# A helical minibinder against a Nocardioides BON domain protein

A histidine on one of the target's strands sat in the middle of the binding site, offering a ring that could both pack against side chains and form hydrogen bonds. The target was a BON domain-containing protein from Nocardioides, and the binder was a 64-residue minibinder. All structures and binding outcomes described here were computed, and none was measured.

Target sequence: MGWMTRLLGGSGRSDAQVEAQLVSAVRALPGVTDSDLVLRTDASGGGSLRGHVAVTGPAAFEQALAAVGRVLGRDGGRIAVYAVGRLPDGSVVAPTDVGFRSRPSGAELHERYR

Starting binder sequence: MSFEEFVREARRKVLRLLIAKYGEEEAKKYLKMFKKVERKNKNFMEFGDDQIYKLVVKEYEKAA

In silico complex, binder last:
Amino acid sequence: MGWMTRLLGGSGRSDAQVEAQLVSAVRALPGVTDSDLVLRTDASGGGSLRGHVAVTGPAAFEQALAAVGRVLGRDGGRIAVYAVGRLPDGSVVAPTDVGFRSRPSGAELHERYR
Amino acid sequence: MSFEEFVREARRKVLRLLIAKYGEEEAKKYLKMFKKVERKNKNFMEFGDDQIYKLVVKEYEKAA
Repeated sequence: MGWMTRLLGGSGRSDAQVEAQLVSAVRALPGVTDSDLVLRTDASGGGSLRGHVAVTGPAAFEQALAAVGRVLGRDGGRIAVYAVGRLPDGSVVAPTDVGFRSRPSGAELHERYR
Repeated sequence: MSFEEFVREARRKVLRLLIAKYGEEEAKKYLKMFKKVERKNKNFMEFGDDQIYKLVVKEYEKAA
């Protein structure tokens, strides 16, 4: 029995470590001006990533989704990504606005942007 | 666009923002404030989605 509860997808990372990596990776992107991403997980290893990402345009939001996919990795299939982008004019961009059919998982983001 | 169409679309987009921030169940509670925000602001049709969202959140937190 290796590590304990709340390790994301067998990655050896705690939920807090993954959330910190997500926040850091997204905020480092040139077209991201702010974010408030929160990772919530349950005992089964499923969960959600929620929040808003302030972006200069839809391309920057797509780069944020790509960064989320890199951090969550192939093992992020049980993490639902609810995150949306906020544009400077106050409009909203969602994953469905950048080519996803529905709310993606972390694994779907990883595969799309690999 | 008519006022009724504007309100319907604004409500849908604000709900999307609320769900992204708070999750589906909590978002429904915040959304109850949408009509109050609409009624308080005669220039409601001039508001952007983000502005309406922020007012809805503010209204809910005042009431809570």

In the starting model, that histidine, His52, was contacted by Leu17 from the binder's first helix and Tyr53 from its third. Along the first helix, Arg16, Ile19, Ala20 and Lys21 met the target's Asp97, Tyr82, Val84 and Asp36, respectively. On the third helix, Asp50 made a backbone hydrogen bond with target Gly90.

At each step, a script made one mutation in the best design so far, called the reference, and the variant was compared with that design.

## The first helix, facing target Asp36, His52 and Val84

Step 1 made Lys21→Glu in the binder, and the predicted direction of binding was downward. Lys21, near the end of the first helix, had rested against Asp36 in a target loop and formed a salt bridge with it. The variant could not be placed reliably on the target. Glutamate reversed the charge, so it probably turned an attraction into a repulsion.

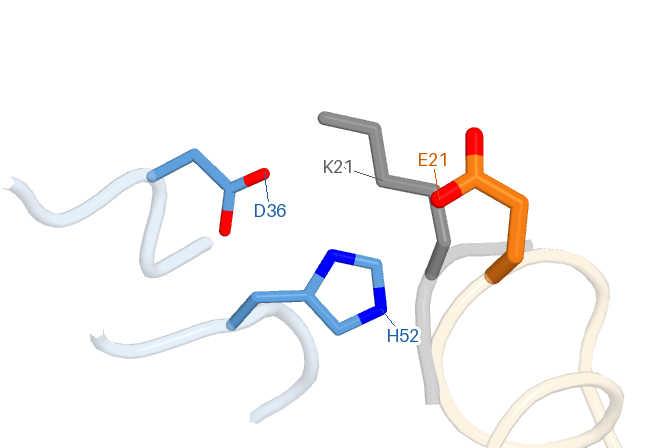
Lys21→Glu is shown with the old side chain in gray, the new one in orange, and target residues Asp36 and His52 in blue. These views use one predicted model apiece and draw its polar contacts as dashes; the text follows the consensus of the predictions, so the two can differ.

The Leu17→Trp variant of step 2 was expected to bind less tightly than the reference. Leu17 had packed against the target's His52, Arg86 and Val92, while its backbone hydrogen-bonded to His52. With tryptophan, no dependable bound arrangement emerged. Its rigid double ring may have been too bulky for the space among those three strand residues.

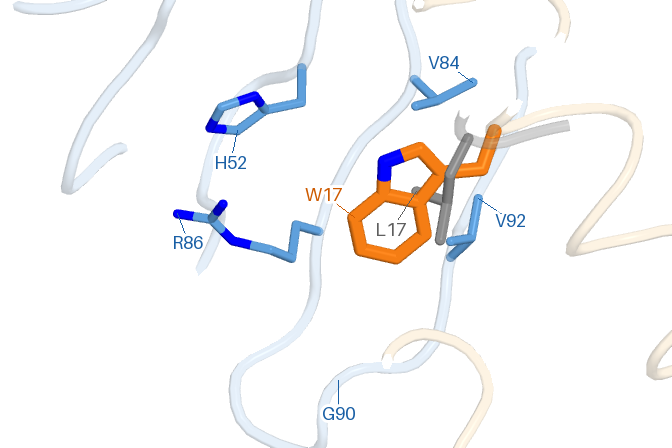
Leu17→Trp is shown among target residues His52, Val84, Arg86, Gly90 and Val92.

With Tyr22→Lys in place at step 3, predicted binding fell. Binder Tyr22 had made no consistent contact with the target, yet the variant's position in the complex became uncertain. The contacts did not explain this result, although the tyrosine may have helped support the binder's own fold at the end of the first helix.

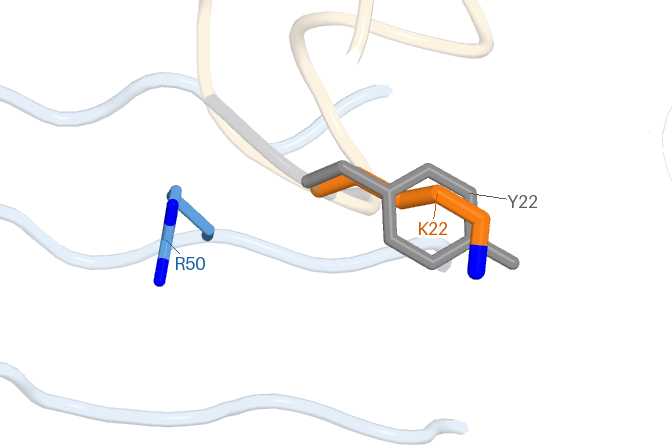
Tyr22→Lys is laid onto the earlier design's pose, with target Arg50 drawn.

For step 4, Ala20→Asn, the computed effect on binding was a decrease. Ala20 had lain against target Val84, with its backbone hydrogen-bonded to that of target Gly51. The asparagine variant had no well-defined place on the target. A bond between two backbones requires a close approach, which probably left little room for a larger side chain.

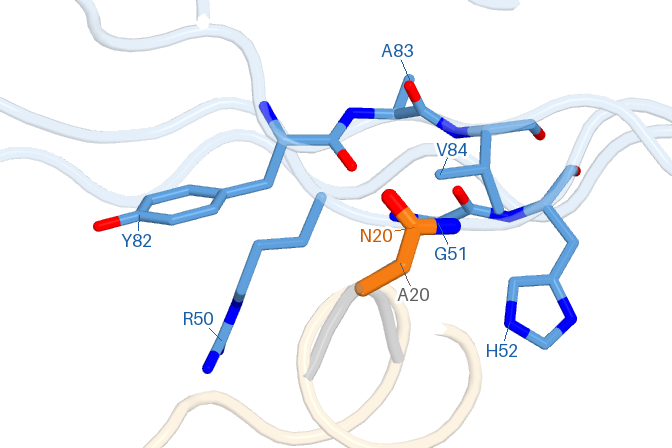
Ala20→Asn is superimposed on the earlier design's pose, near target Arg50, Gly51, His52, Tyr82 and Val84.

Step 5 gave the Lys21→Asn variant, which was predicted to hold the target more weakly than the reference. The lysine's salt bridge to target Asp36 gave way to a complex too uncertain to interpret. Asparagine can form hydrogen bonds, but it is short and neutral, so polarity alone appeared insufficient here.

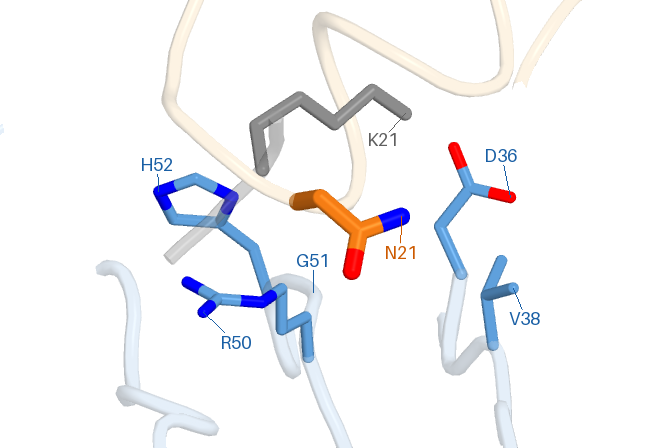
Lys21→Asn is shown with target Asp36, Val38, Arg50, Gly51 and His52.

With Lys21→Met at step 6, modelled binding dropped. Lysine had supplied both packing and a charge partner for target Asp36, and the methionine variant found no convincing fit. Methionine has much of lysine's length and flexibility without its charge, which suggested that the positive tip was the important feature.

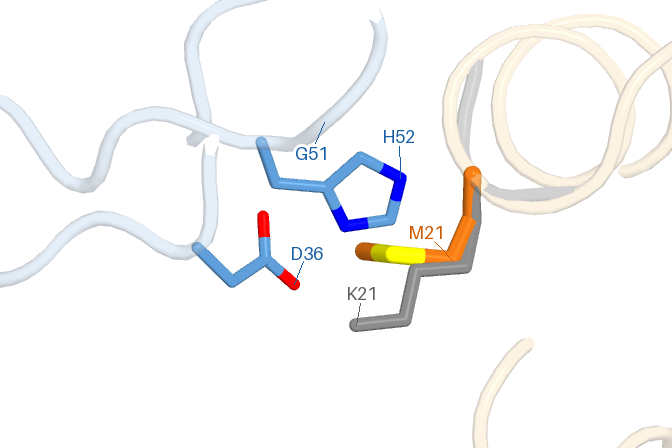
Lys21→Met is overlaid on the earlier design's pose, beside target Asp36, Gly51 and His52.

Step 7 introduced Ala20→Met, and the binding prediction moved downward. Alanine's contacts with target Gly51 and Val84 could no longer be traced, because the binder's placement was unreliable. Both a polar and a nonpolar replacement had now fared worse, pointing to size as the likely constraint at this position.

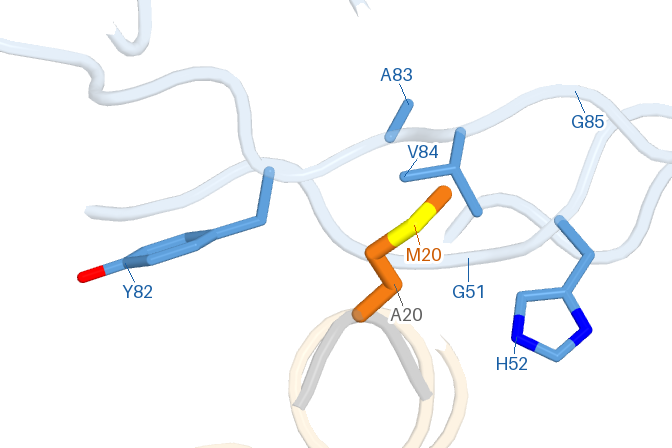
Ala20→Met is laid onto the earlier design's pose, with target Gly51, His52 and the stretch from Tyr82 to Gly85.

The Lys21→Gly variant of step 8 was expected to bind more loosely than the reference. It left no side chain to pair with target Asp36 and yielded no trustworthy complex. Glycine can also destabilize a helix, but the missing positive charge was the simpler explanation, since every replacement at this position shared it.

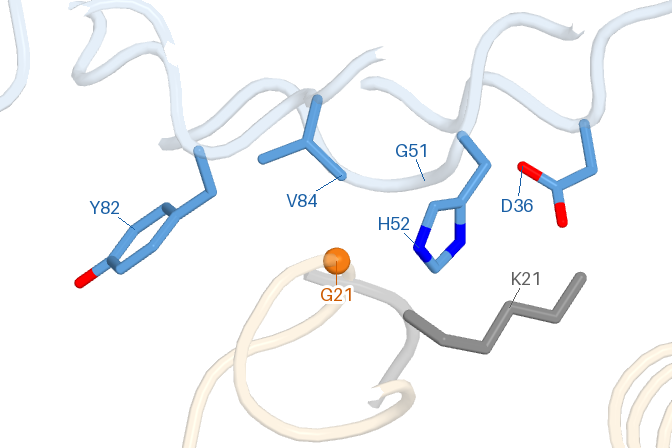
Lys21→Gly is shown with target Asp36, Gly51, His52, Tyr82 and Val84.

With Leu17→Thr in place at step 9, computed binding declined. Whereas leucine had reached the target's His52, Arg86 and Val92, the threonine variant could not be positioned with confidence. Threonine is shorter, more polar and less suited to helices, so it may have underfilled a space that tryptophan had crowded. The starting design remained the reference.

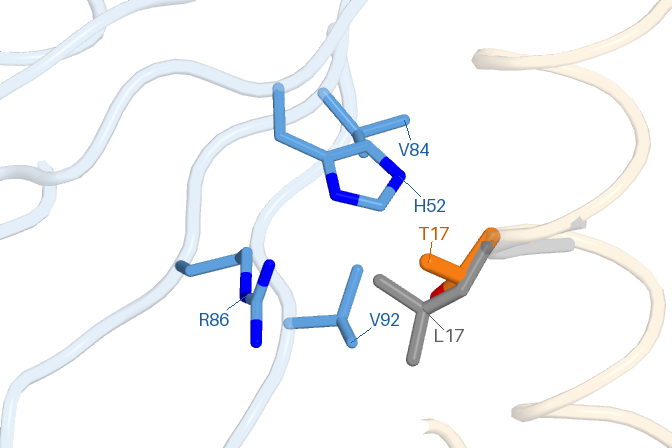
Leu17→Thr is superimposed on the earlier design's pose, among target His52, Val84, Arg86 and Val92.

Step 10 made Leu17→Met, and the predicted direction of binding was upward. Methionine kept the backbone hydrogen bond to target His52 and the packing against His52, Arg86 and Val92. The differences lay elsewhere. Binder Lys13 and Asp49 gained hydrogen bonds to the backbone of target Val92, and the backbone of binder Lys21 gained one to target Arg50, while binder Arg16 lost its salt bridge with target Asp97.

Methionine is nonpolar like leucine but unbranched, and its flexibility may have let both helices settle more favorably on the target. This variant became the reference.

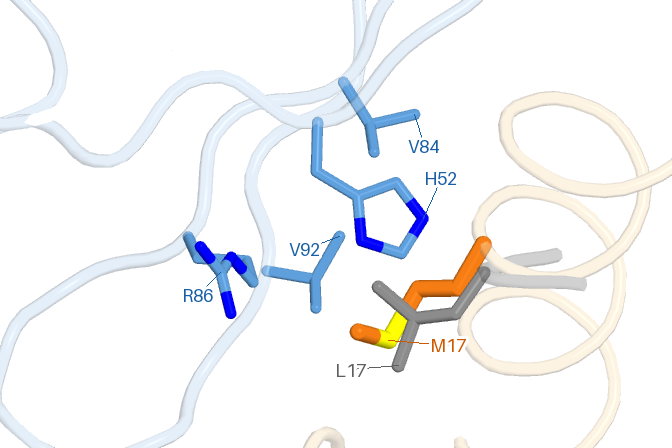
Leu17→Met is shown among target His52, Val84, Arg86 and Val92.

Step 11 repeated Lys21→Glu on the new reference, and the variant was expected to bind far less tightly. Lys21 had held its salt bridge with target Asp36 along with the backbone bond to target Arg50, but glutamate again left the complex unresolved. Having methionine at position 17 apparently did not compensate for placing two acids together.

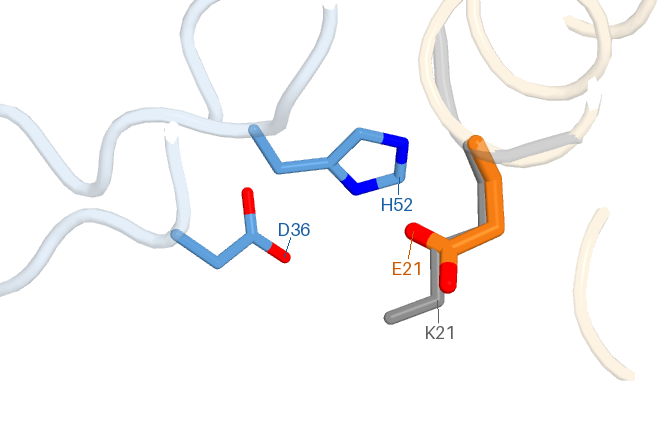
Lys21→Glu is shown beside target Asp36 and His52.

With Met17→Gln at step 12, predicted binding fell sharply. Met17 had nestled against the target's His52, Arg86 and Val92, and no reliable arrangement took the place of those contacts. Glutamine resembles methionine in length but ends in a polar amide, which is costly to bury without hydrogen-bond partners. The position therefore seemed to need nonpolar character as well as suitable size.

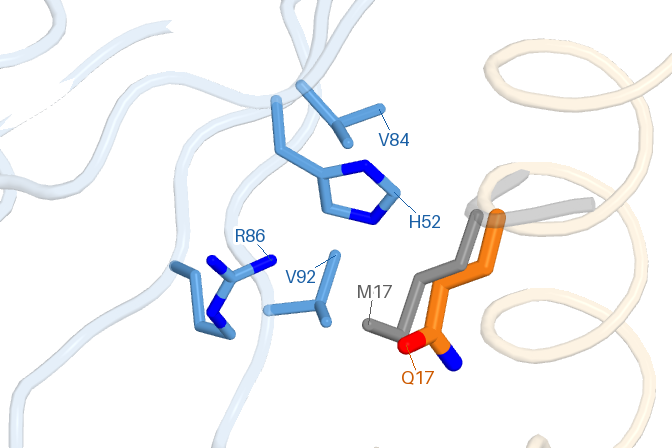
Met17→Gln is shown with target His52, Val84, Arg86 and Val92.

For step 13, Lys21→His, the computed effect on binding was a large decrease. The model was too uncertain to support either of the lysine's former links, to target Asp36 and Arg50. Histidine is shorter than lysine and mostly uncharged at neutral pH, so it was probably a poor partner for the aspartate. The Leu17→Met design stayed the reference.

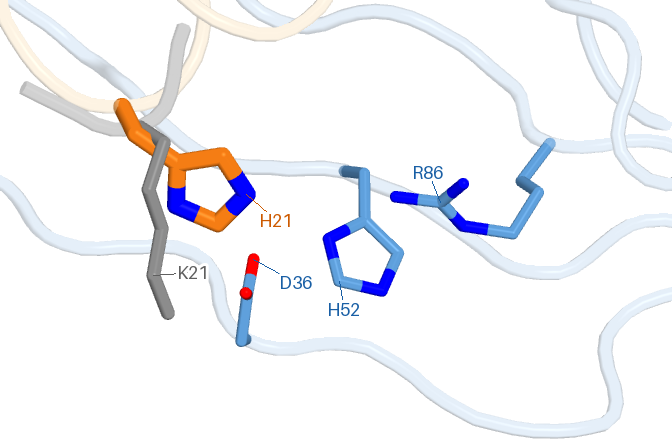
Lys21→His is shown near target Asp36, His52 and Arg86.

## The binder loop beside target Gly90

The Gly48→Ser variant of step 14 was predicted to bind far more tightly than the reference. Gly48, in the loop leading into the binder's third helix, had only grazed target Gly90, whereas serine packed against it. No other contact changed, and this added packing seemed too modest to explain the whole effect.

Serine allows fewer backbone conformations than glycine, so it may also have steadied the start of the helix, where binder residues 49 and 50 bonded to the target's backbone. Ser48 was carried forward with Met17.

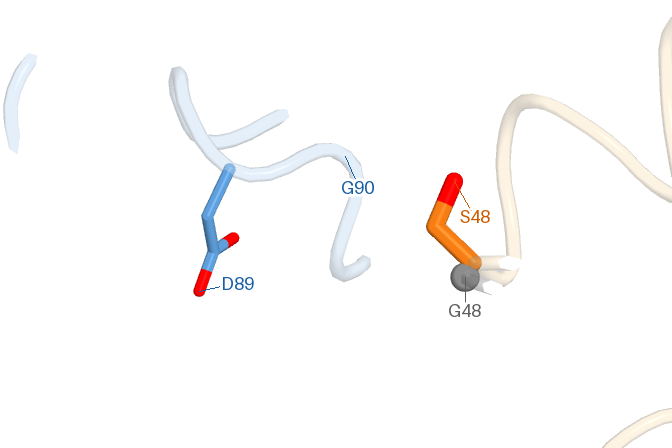
Gly48→Ser is shown beside target Asp89 and Gly90.

## The third helix, facing target Gly90 to Val92

With Asp50→Tyr in place at step 15, predicted binding stayed about level. Tyrosine preserved both the backbone hydrogen bond and the packing with target Gly90. It also reached target Arg86, but binder Met17 lost its own contact with that arginine, so the gain and loss may have offset each other. The reference kept Asp50.

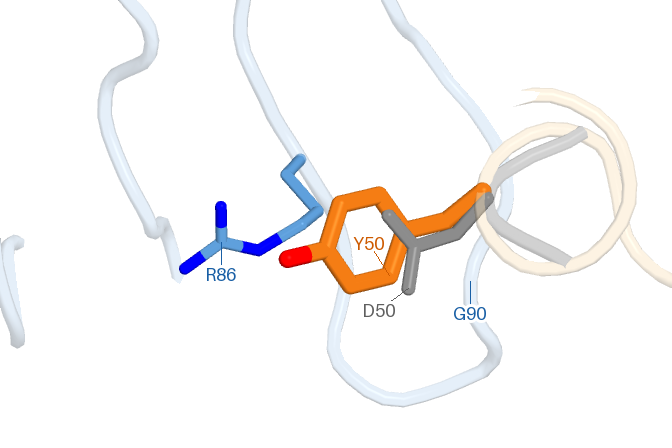
Asp50→Tyr is shown with target Arg86 and Gly90.

Step 16 made Asp49→Gln, and the binding prediction moved upward. Like aspartate, glutamine bonded through its backbone to target Gly90, lay against Ser91 and hydrogen-bonded to the backbone of Val92. The position's packing against Val92 was lost, as was the bond from binder Lys21's backbone to target Arg50.

These contacts did not account for the improvement. One possibility was that a neutral amide, able to donate as well as accept hydrogen bonds, suited the target's backbone better than a charged carboxylate. Gln49 was retained.

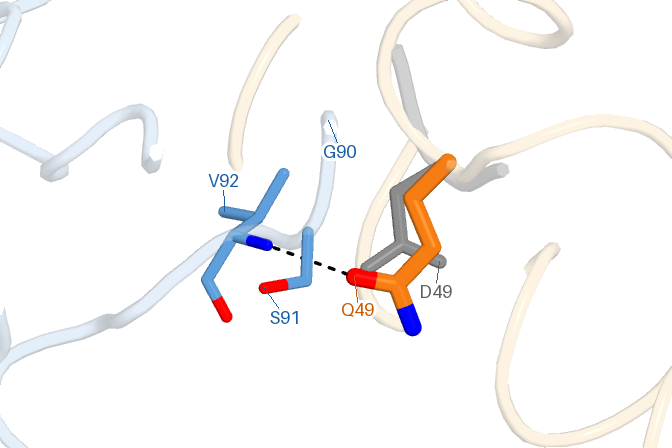
Asp49→Gln is shown alongside target Gly90, Ser91 and Val92.

## The interface as a whole

The highest-ranked design combined Leu17→Met, Gly48→Ser and Asp49→Gln. Its predicted binding was far better than that of the starting design, and its interface was modelled with confidence.

Final binder sequence: MSFEEFVREARRKVLRMLIAKYGEEEAKKYLKMFKKVERKNKNFMEFSQDQIYKLVVKEYEKAA

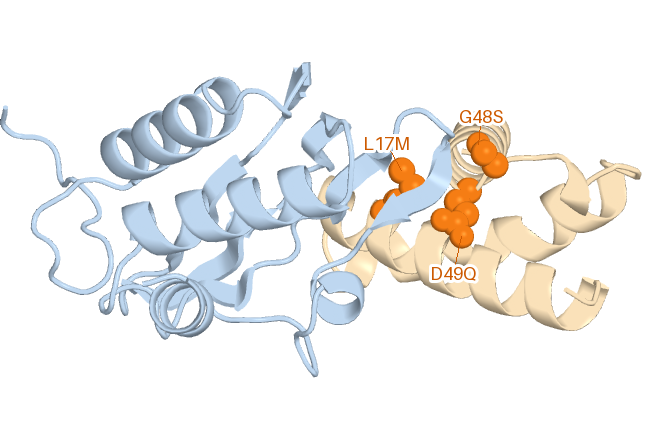
The whole final complex is shown with the target in pale blue, the binder in pale orange, and the side chains that differ from the start as orange spheres.

In this model, binder Met17 lay against target His52 and Val92, with binder Tyr53 also touching the histidine and binder Asp50 now meeting target Arg86. Binder Arg12 and Lys13 formed salt bridges with target Asp97, while binder Ile19 and Glu24 contacted target Tyr82. Positions 12, 13, 19, 24 and 53 were never varied, so their preferences remained untested.

On the binder's first helix, the predictions favored a flexible, nonpolar side chain at position 17, with methionine ahead of leucine. They also favored a small alanine at 20, where the backbone approached target Gly51, and a positively charged lysine at 21, opposite target Asp36. Along the target's Gly90 to Val92 strand, they preferred serine to glycine at binder position 48 and neutral glutamine to aspartate at 49. Position 50 bonded through its backbone and accepted aspartate or tyrosine about equally. By the same predictions, the changes to avoid were bulky or polar residues at 17, larger residues at 20, removal or reversal of the charge at 21, and lysine in place of Tyr22.